Q: The target is a polyketide cyclase from Pseudomonadota, possibly a single domain of it: MATIWWEQAVAVPAAVAWAALRRVDRAQVLFSPVLVDGCMHGDIRELVFANGLQVKERIVSVDEQKRRVAYSAQGAPFEHHSASMQVVEDTRGGCRLIWVSDFLPDTLEEAVRPLVIEGAAAFAANLEAGHSLD

The starting design is a 77-residue minibinder: NRYSPEELLEIQKESLKKSLRFYRKRLAEAKARGDEEKARRVEDAIVFIFEESYKGMRKLGFSDEEIEAVFREVRAS

Here is the predicted structure of the unmutated complex.
Amino acid sequence: MATIWWEQAVAVPAAVAWAALRRVDRAQVLFSPVLVDGCMHGDIRELVFANGLQVKERIVSVDEQKRRVAYSAQGAPFEHHSASMQVVEDTRGGCRLIWVSDFLPDTLEEAVRPLVIEGAAAFAANLEAGHSLD
Amino acid sequence: NRYSPEELLEIQKESLKKSLRFYRKRLAEAKARGDEEKARRVEDAIVFIFEESYKGMRKLGFSDEEIEAVFREVRAS
């Protein structure tokens, strides 16, 4: 069984980061250039990664109080996938993105890890640069 | 789309090079500590990423010849 837990410092207020993260249909912009395309139909977003990987993700929850998005990648290669991204205040200023991904089979861990690390860095870079999601 | 076909090929190529650098580092770390199971998992992840990249590039309309050229350059990097 595999869990990836990654925390990324982001040099913007938590409210700013949440305003971007909660727009789940614009992840392809927020996580650019790790994501290069995306669209959303109902509660399913379809995403294209720079490395060619294509996934469908069900948005499970957008929690305004916790500033947390929960989602699940659908279908192969995952037997099971549950993940969340949460923005929390940082006591040293700015905020932190907490990204947790739980999945089976655990043989996918090394394939998924760099996508989380690079995605978190892209999230921070885009917000710190002030890029519009429109 | 935000990217031309030529831009997408360069983006795919650079993404795969970055991934391969990441895996090579993790493979070296695993071997240095004698962790053969981790080393095998990293090797399997490399195979998986190239397989998924191939499928994704085909869906984006690239030919087998274009994909193979990218993979050759990436593996040589």
């Amino acid at each position: 069984m595999a869990t990836i837990w990654w925390e990324q410092a982001v040099a913007v207020p938590a409210a700013v980061a949440w305003a971007a993260l909660r727009r789940v249909d614009r992840a392809q912009v927020l996580f650019s250039p790790v994501l290069v395309d995306g669209c959303m139909h109902g509660d399913i977003r379809e995403l294209v990664f720079a490395n060619g990987l294509q996934v469908k993700e069900r948005i499970v929850s957008v929690d305004e109080q916790k500033r947390r998005v929960a989602y699940s990648a659908q279908g192969a290669p995952f037997e099971h996938h549950s993940a969340s991204m949460q923005v929390v205040e940082d006591t040293r200023g700015g905020c932190r993105l907490i990204w947790v991904s739980d999945f089976l089979p655990d043989t996918l861990e090394e394939a998924v890890r760099p996508l989380v690390i690079e995605g978190a860095a892209a999230f921070a870079a885009n917000l710190e640069a002030g890029h519009s999601l429109d | 789309n935000r990217y031309s076909p030529e831009e997408l090929l360069e983006i795919q190529k650079e993404s795969l090079k970055k991934s391969l650098r990441f895996y090579r580092k993790r493979l070296a770390e695993a071997k240095a500590r004698g962790d053969e199971e981790k080393a095998r998992r990293v090797e399997d992840a490399i195979v998986f990423i190239f397989e998924e990249s191939y499928k994704g590039m085909r869906k984006l309309g690239f030919s087998d010849e274009e994909i193979e050229a990218v993979f050759r350059e990436v593996r040589a990097s």

What is the site like?

A: On the target, a strand and loop spanning Val48 to Gln54 lie near a helical stretch from Asp106 to Glu118, which mixes charged and nonpolar side chains. All structures here are computed, and every effect on binding is a prediction, not a measurement. Swaps are made in the binder and compared with the parent sequence, the best design so far. The starting design has no reliable pose, so its contacts are unknown.

Q: How would a design carrying lysine 18 to valine, in the first helix, fare against the target?

A: Likely worse than the parent sequence. The pose remains uncertain, so no contact explains the loss.

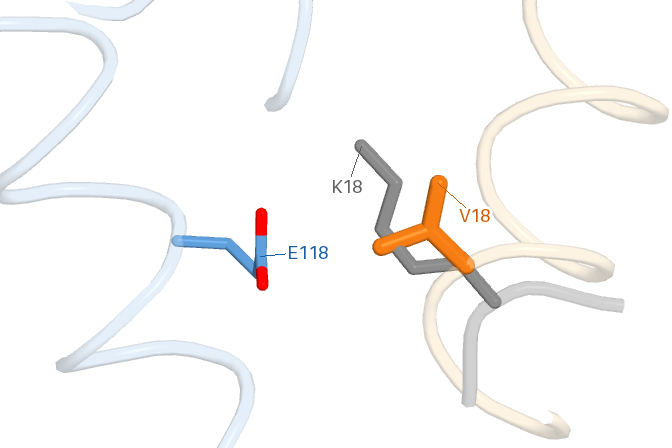
Lysine 18 to valine beside target Glu118, with the old side chain gray, the new one orange and target residues blue. The close-ups each come from a single predicted structure, whose polar contacts are dashed; the text goes by what most predictions agree on, which may be fewer bonds.

Q: Tell me what serine 53 to aspartate, in the second helix, does to affinity.

A: It lowers predicted affinity. The swap adds a negative charge, but without a trustworthy pose its partners are unknown.

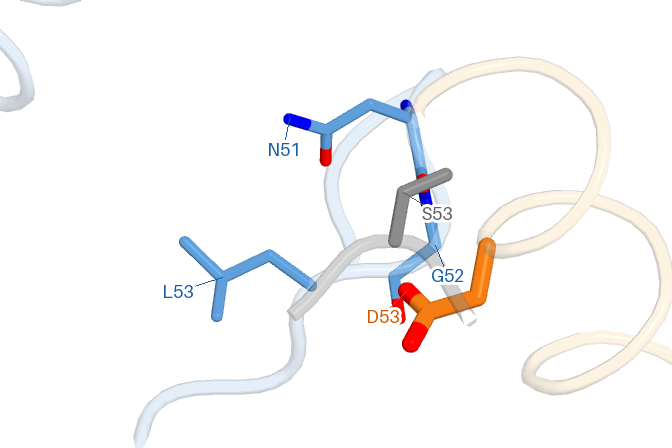
Serine 53 to aspartate, with target Asn51, Gly52 and Leu53.

Q: Classify valine 42 to tyrosine, also in the second helix: affinity-enhancing, affinity-reducing or neutral?

A: Affinity-reducing, by prediction. The binder still finds no settled position, and whether the added bulk is responsible is unclear.

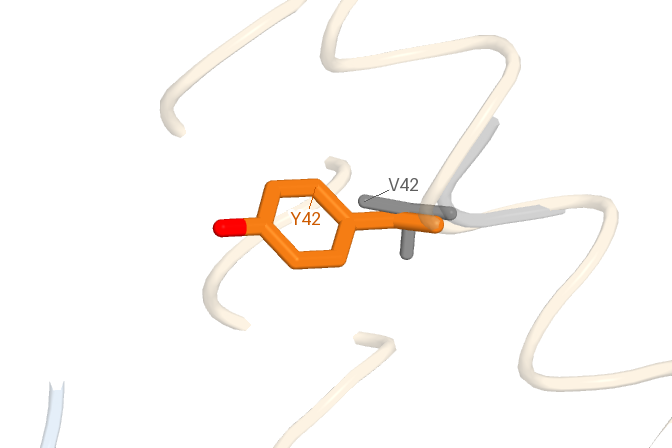
Valine 42 to tyrosine, with the old binder laid onto the new pose and no target residue close enough to draw.

Q: Is complex formation favoured or disfavoured by lysine 18 to arginine?

A: Disfavoured in the model, again with an uncertain pose. Keeping the positive charge is evidently not enough, and lysine stays.

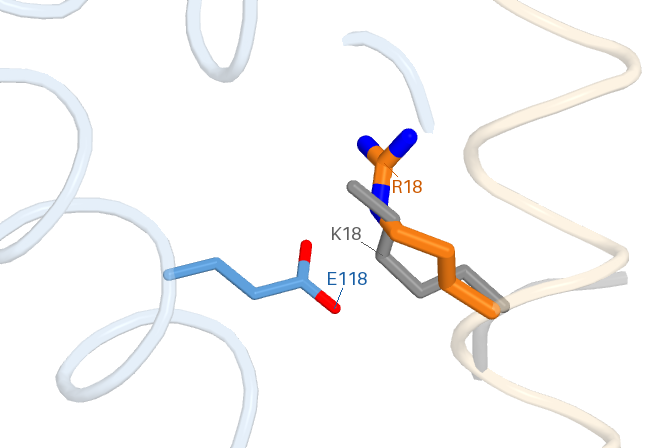
Lysine 18 to arginine, with target Glu118.

Q: Were the first helix to carry tyrosine 23 to phenylalanine, how would the design fare?

A: Likely better, and it becomes the parent sequence. A credible pose emerges, with Phe23 resting against target Ala111 and Pro114. The swap removes only a hydroxyl, which was probably costly to bury against these nonpolar residues.

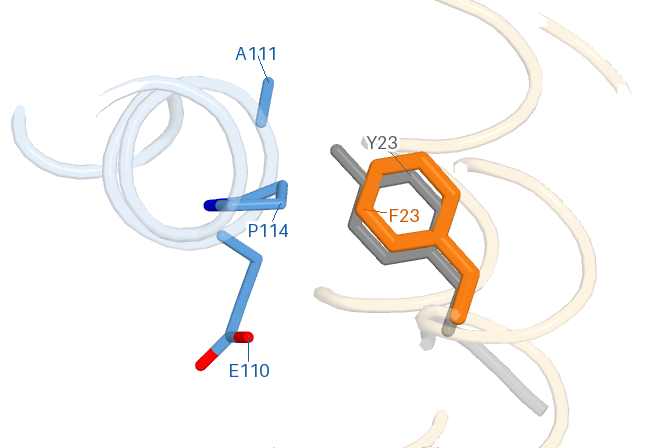
Tyrosine 23 to phenylalanine, with target Glu110, Ala111 and Pro114.

Q: Binder Glu52, in the second helix, lies against target Leu53. What does glutamate 52 to arginine do to affinity?

A: The prediction has it falling, and the pose becomes uncertain. A long, positively charged side chain may be a poor partner for that leucine.

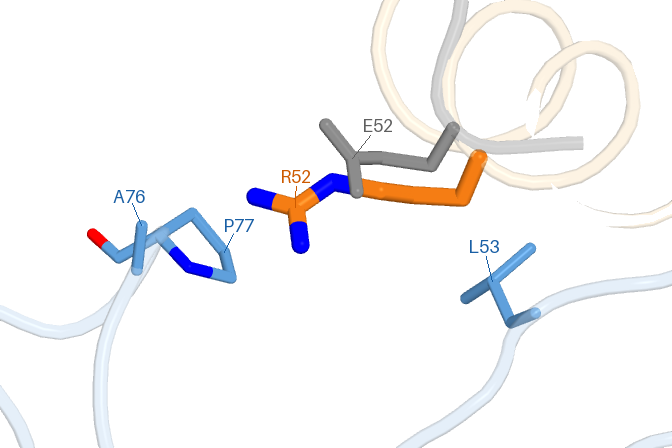
Glutamate 52 to arginine, laid onto the earlier pose, with target Leu53, Ala76 and Pro77.

Q: Binder Met57, further along that helix, only grazes target Gly52. How would you classify methionine 57 to phenylalanine?

A: As affinity-reducing in the model. No dependable pose remains, so contacts cannot say why.

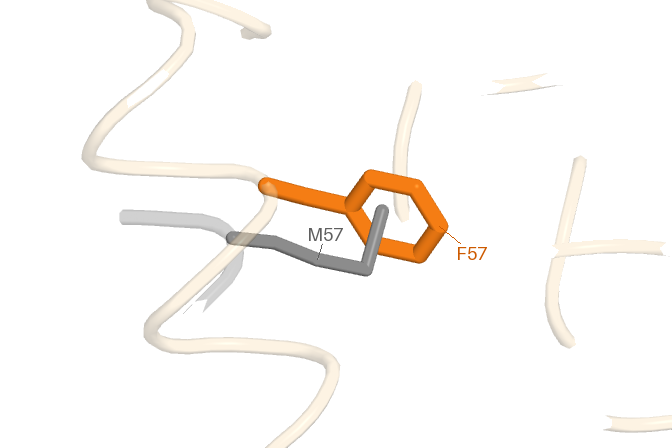
Methionine 57 to phenylalanine, with no target residue close enough to draw.

Q: Back at the contact with target Leu53, does glutamate 52 to asparagine favour the complex?

A: It is predicted to disfavour it strongly, and the pose is lost. Asparagine is shorter and polar, so it may offer the leucine too little nonpolar surface.

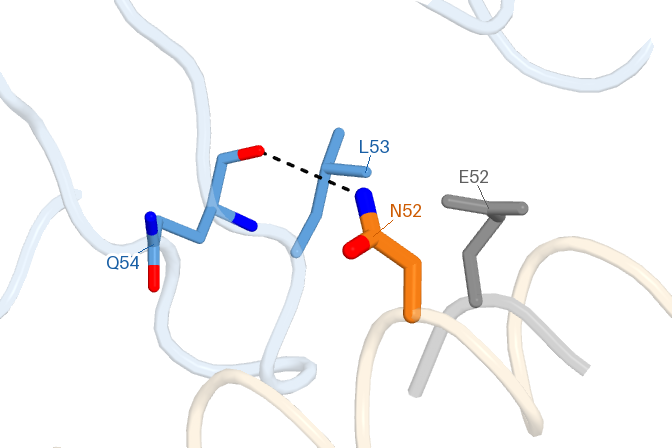
Glutamate 52 to asparagine, with target Leu53 and Gln54.

Q: Binder Ile49, in the second helix, touches target Leu53 and Ala111. How would isoleucine 49 to leucine fare?

A: Likely far worse, with no settled pose. These side chains differ only in branching, which suggests that shape matters here in this parent sequence.

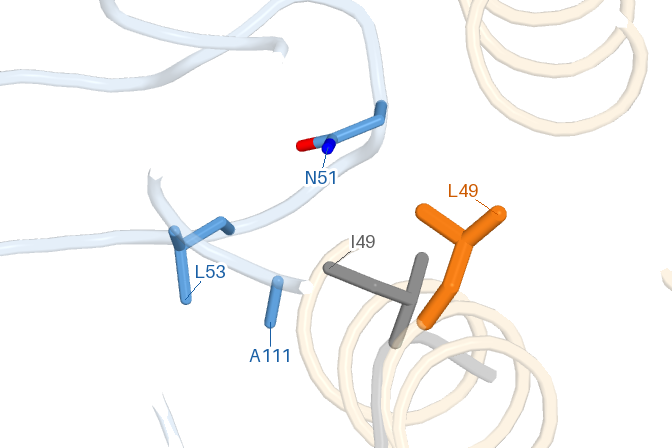
Isoleucine 49 to leucine, with target Asn51, Leu53 and Ala111.

Q: Binder Arg41, in the same helix, forms a salt bridge with target Asp106. Tell me the effect of arginine 41 to histidine.

A: It lowers computed affinity. His41 just brushes target Thr107 and Glu110, and binder Ile49 loses its packing with target Ala111. Histidine, shorter and mostly uncharged, probably cannot replace the salt bridge.

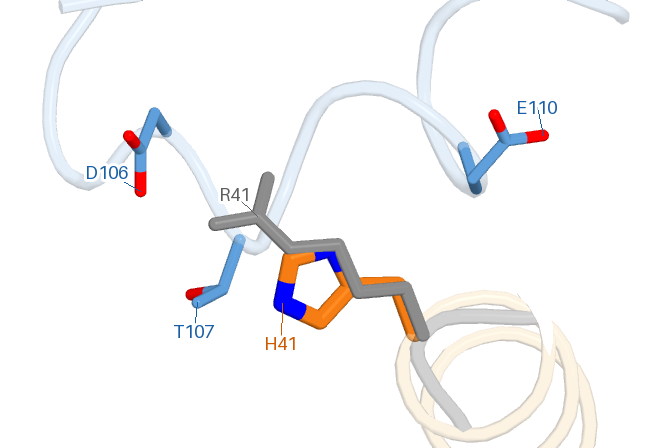
Arginine 41 to histidine, with target Asp106, Thr107 and Glu110.

Q: Binder Gln12, in the first helix, sits against target Ala50. Is glutamine 12 to tyrosine enhancing, reducing or neutral?

A: Strongly affinity-reducing, as modelled, and the pose is no longer reliable. The ring may be too bulky for this spot.

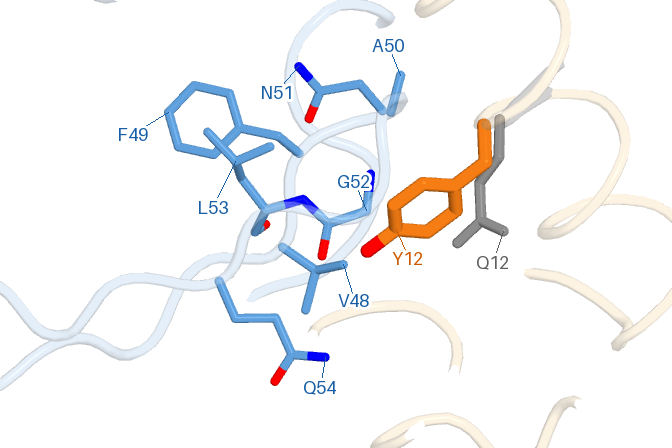
Glutamine 12 to tyrosine, laid onto the earlier pose, with target Val48 through Gln54.

Q: Binder Phe23 covers target Ala111 and Pro114. Is the complex favoured by phenylalanine 23 to leucine?

A: The prediction disfavours it. Leu23 meets target Glu110 instead. Taken with the tyrosine result, this suggests the patch prefers a broad ring without a polar tip.

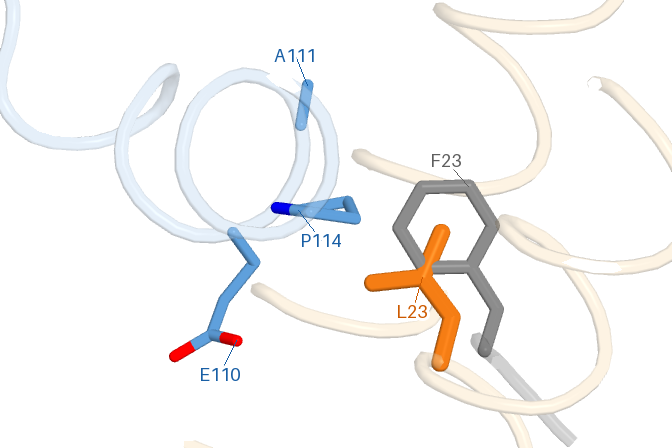
Phenylalanine 23 to leucine, with target Glu110, Ala111 and Pro114.

Q: Binder Lys38, in the second helix, makes a salt bridge with target Glu110. How would lysine 38 to asparagine compare?

A: Likely worse, and the pose turns uncertain. Asparagine has neither lysine's charge nor its reach, so a lost ion pair is a plausible cause.

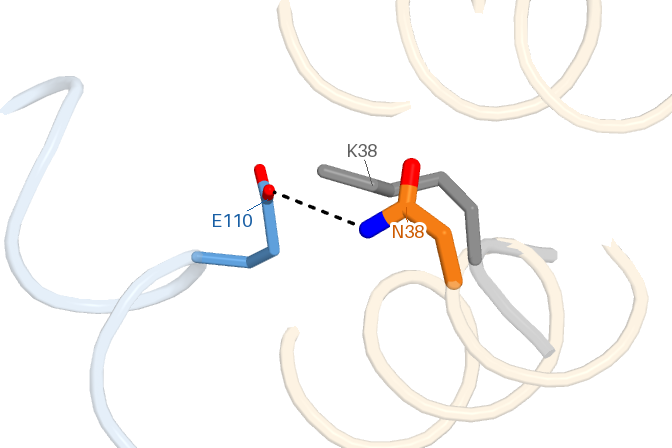
Lysine 38 to asparagine, with target Glu110.

Q: Binder Ser19, in the first helix, makes glancing contact with target Asn51. What does serine 19 to tyrosine do to affinity?

A: It raises predicted affinity greatly, giving a new parent sequence. Tyr19 nestles against target Asn51, Pro114, Leu115 and Glu118. The ring seems to fill space that serine left empty, linking the target's loop and helix. That apparently outweighs binder Lys38 moving near the like-charged target Arg113.

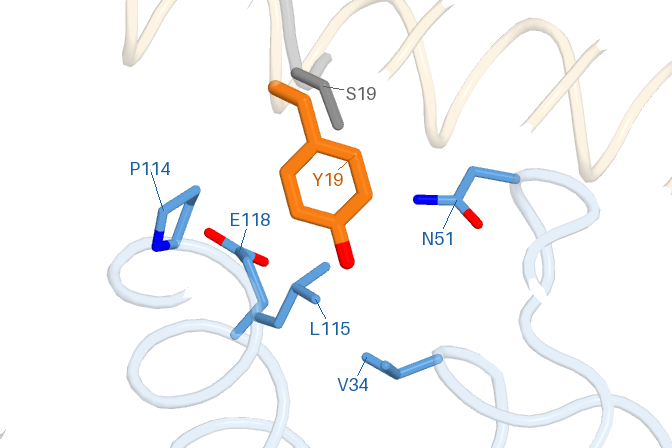
Serine 19 to tyrosine, with target Val34, Asn51, Pro114, Leu115 and Glu118.

Q: Binder Arg41 still pairs with target Asp106. Classify arginine 41 to phenylalanine.

A: It is expected to reduce affinity. Phe41 leans on target Thr107, but the salt bridge goes, as does the packing of binder Ile49 with target Ala111. As with histidine, a ring seems a poor substitute for the charge.

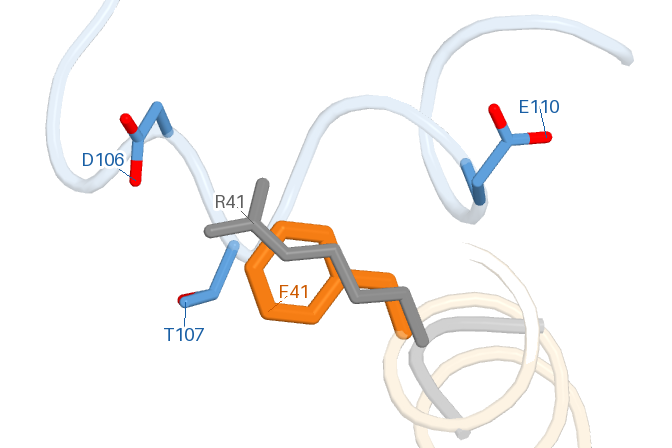
Arginine 41 to phenylalanine, with target Asp106, Thr107 and Glu110.

Q: Binder Ser53 hydrogen-bonds to the backbone of target Asn51. Is complex formation favoured or disfavoured by serine 53 to alanine?

A: Disfavoured, by prediction. Ala53 hardly reaches that asparagine. Nearby contacts shift too: binder Gln12 gains target Gly52, while binder Leu16 and Ile49 lose their packing with target Asn51 and Ala111, respectively. Since aspartate also fared worse, a small, neutral hydrogen-bond donor probably fits best.

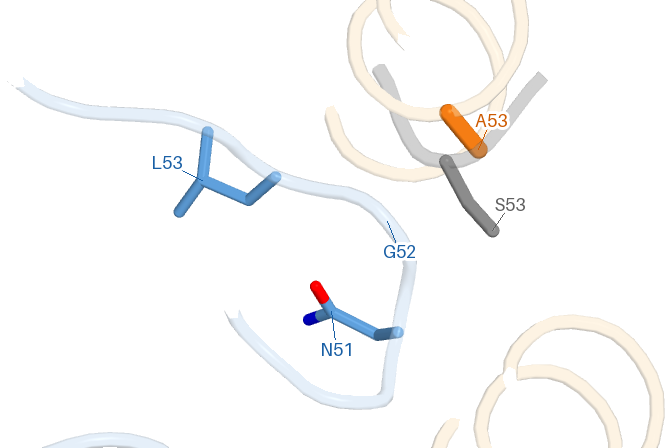
Serine 53 to alanine, with target Asn51, Gly52 and Leu53.

Q: Binder Met57 still only skims target Gly52. Were the binder to carry methionine 57 to tyrosine, how would it fare?

A: Likely better, and this swap is carried forward. Tyr57 lies against target Asn51 and Gly52 and hydrogen-bonds to the backbone of Ala50, although the same Leu16 and Ile49 packing is lost from the binder. The hydroxyl may explain why tyrosine helps where phenylalanine did not, but phenylalanine was tried in an earlier parent sequence.

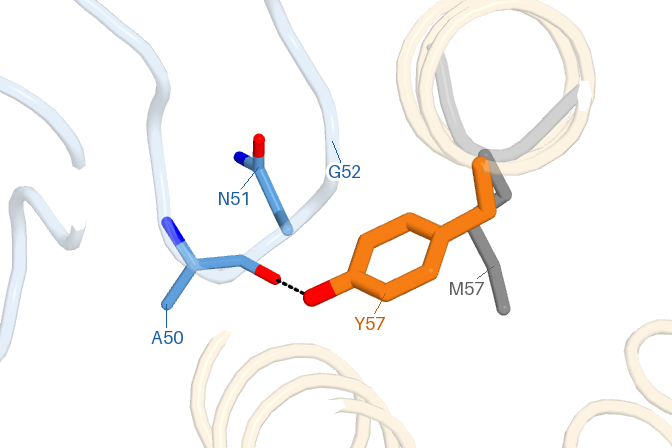
Methionine 57 to tyrosine, with target Ala50, Asn51 and Gly52.

Q: Take asparagine 1 to serine, valine 47 to alanine, isoleucine 49 to leucine and glutamate 52 to isoleucine together. Asn1, in a loop, grazes target Val36. In the second helix, Val47 has no lasting target contact, Ile49 brushes target Asn51 and Ala111, and Glu52 rests on target Leu53. What happens to affinity?

A: It rises in the model, and all four swaps enter the parent sequence. Ser1 and Ala47 make no persistent target contact, Leu49 packs against target Asn51, and Ile52 keeps the contact with target Leu53. A nonpolar partner plausibly suits that leucine, but no single swap can be credited. Leu49 did far worse alone in an earlier design, so its effect may depend on its surroundings.

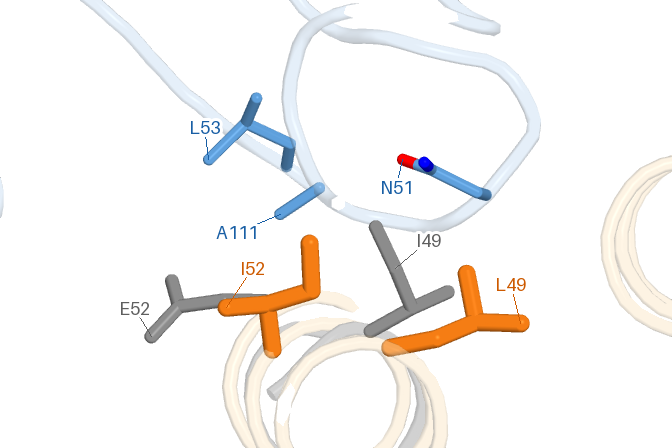
Glutamate 52 to isoleucine and isoleucine 49 to leucine, with target Asn51, Leu53 and Ala111.

Q: Binder Lys59, in the second helix, lightly touches target Gln54. How would you classify lysine 59 to leucine?

A: About neutral for predicted affinity, so the parent sequence stays. Leu59 makes the same faint contact, suggesting that this position contributes little.

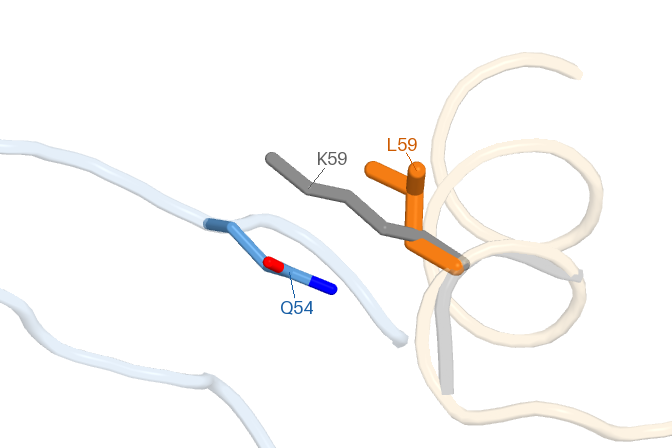
Lysine 59 to leucine, with target Gln54.

Q: Which design is best overall?

A: The one combining Tyr19, Phe23 and Tyr57 with Ser1, Ala47, Leu49 and Ile52. It is predicted to bind far better than the start, with a confidently modelled interface.

Its sequence is: SRYSPEELLEIQKESLKKYLRFFRKRLAEAKARGDEEKARRVEDAIAFLFEISYKGYRKLGFSDEEIEAVFREVRAS

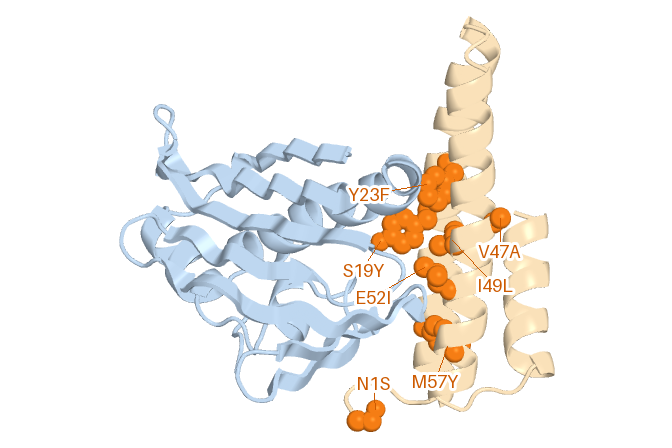
The whole final complex, with the target pale blue, the binder pale orange and side chains that differ from the start as orange spheres.

Q: What does this target want from a binder?

A: The predictions favour aromatic rings against the target's helix: binder Phe23 on Ala111 and Pro114, and Tyr19 reaching from there to Asn51. Binder Phe22 and Phe48 add packing, though neither was varied.

Around that core, they favour positive side chains facing the target's acids: binder Lys18 with Glu118, Arg26 and Lys38 with Glu110, and Arg41 with Asp106. Arg26 and Lys38 also sit near target Arg113, a possible cost.

Along the target's loop, they favour hydrogen bonds to the backbone from binder Ser53 and Tyr57, with Ser15 making another. Nonpolar Leu49 and Ile52 fit alongside, though their support comes only from a combined design.

They argue against giving up the salt bridges, tyrosine at binder positions 12, 23 or 42, leucine at 23, and arginine or asparagine at 52. Even conservative swaps, such as lysine 18 to arginine, can lower predicted affinity, and a swap's effect may change with the sequence around it.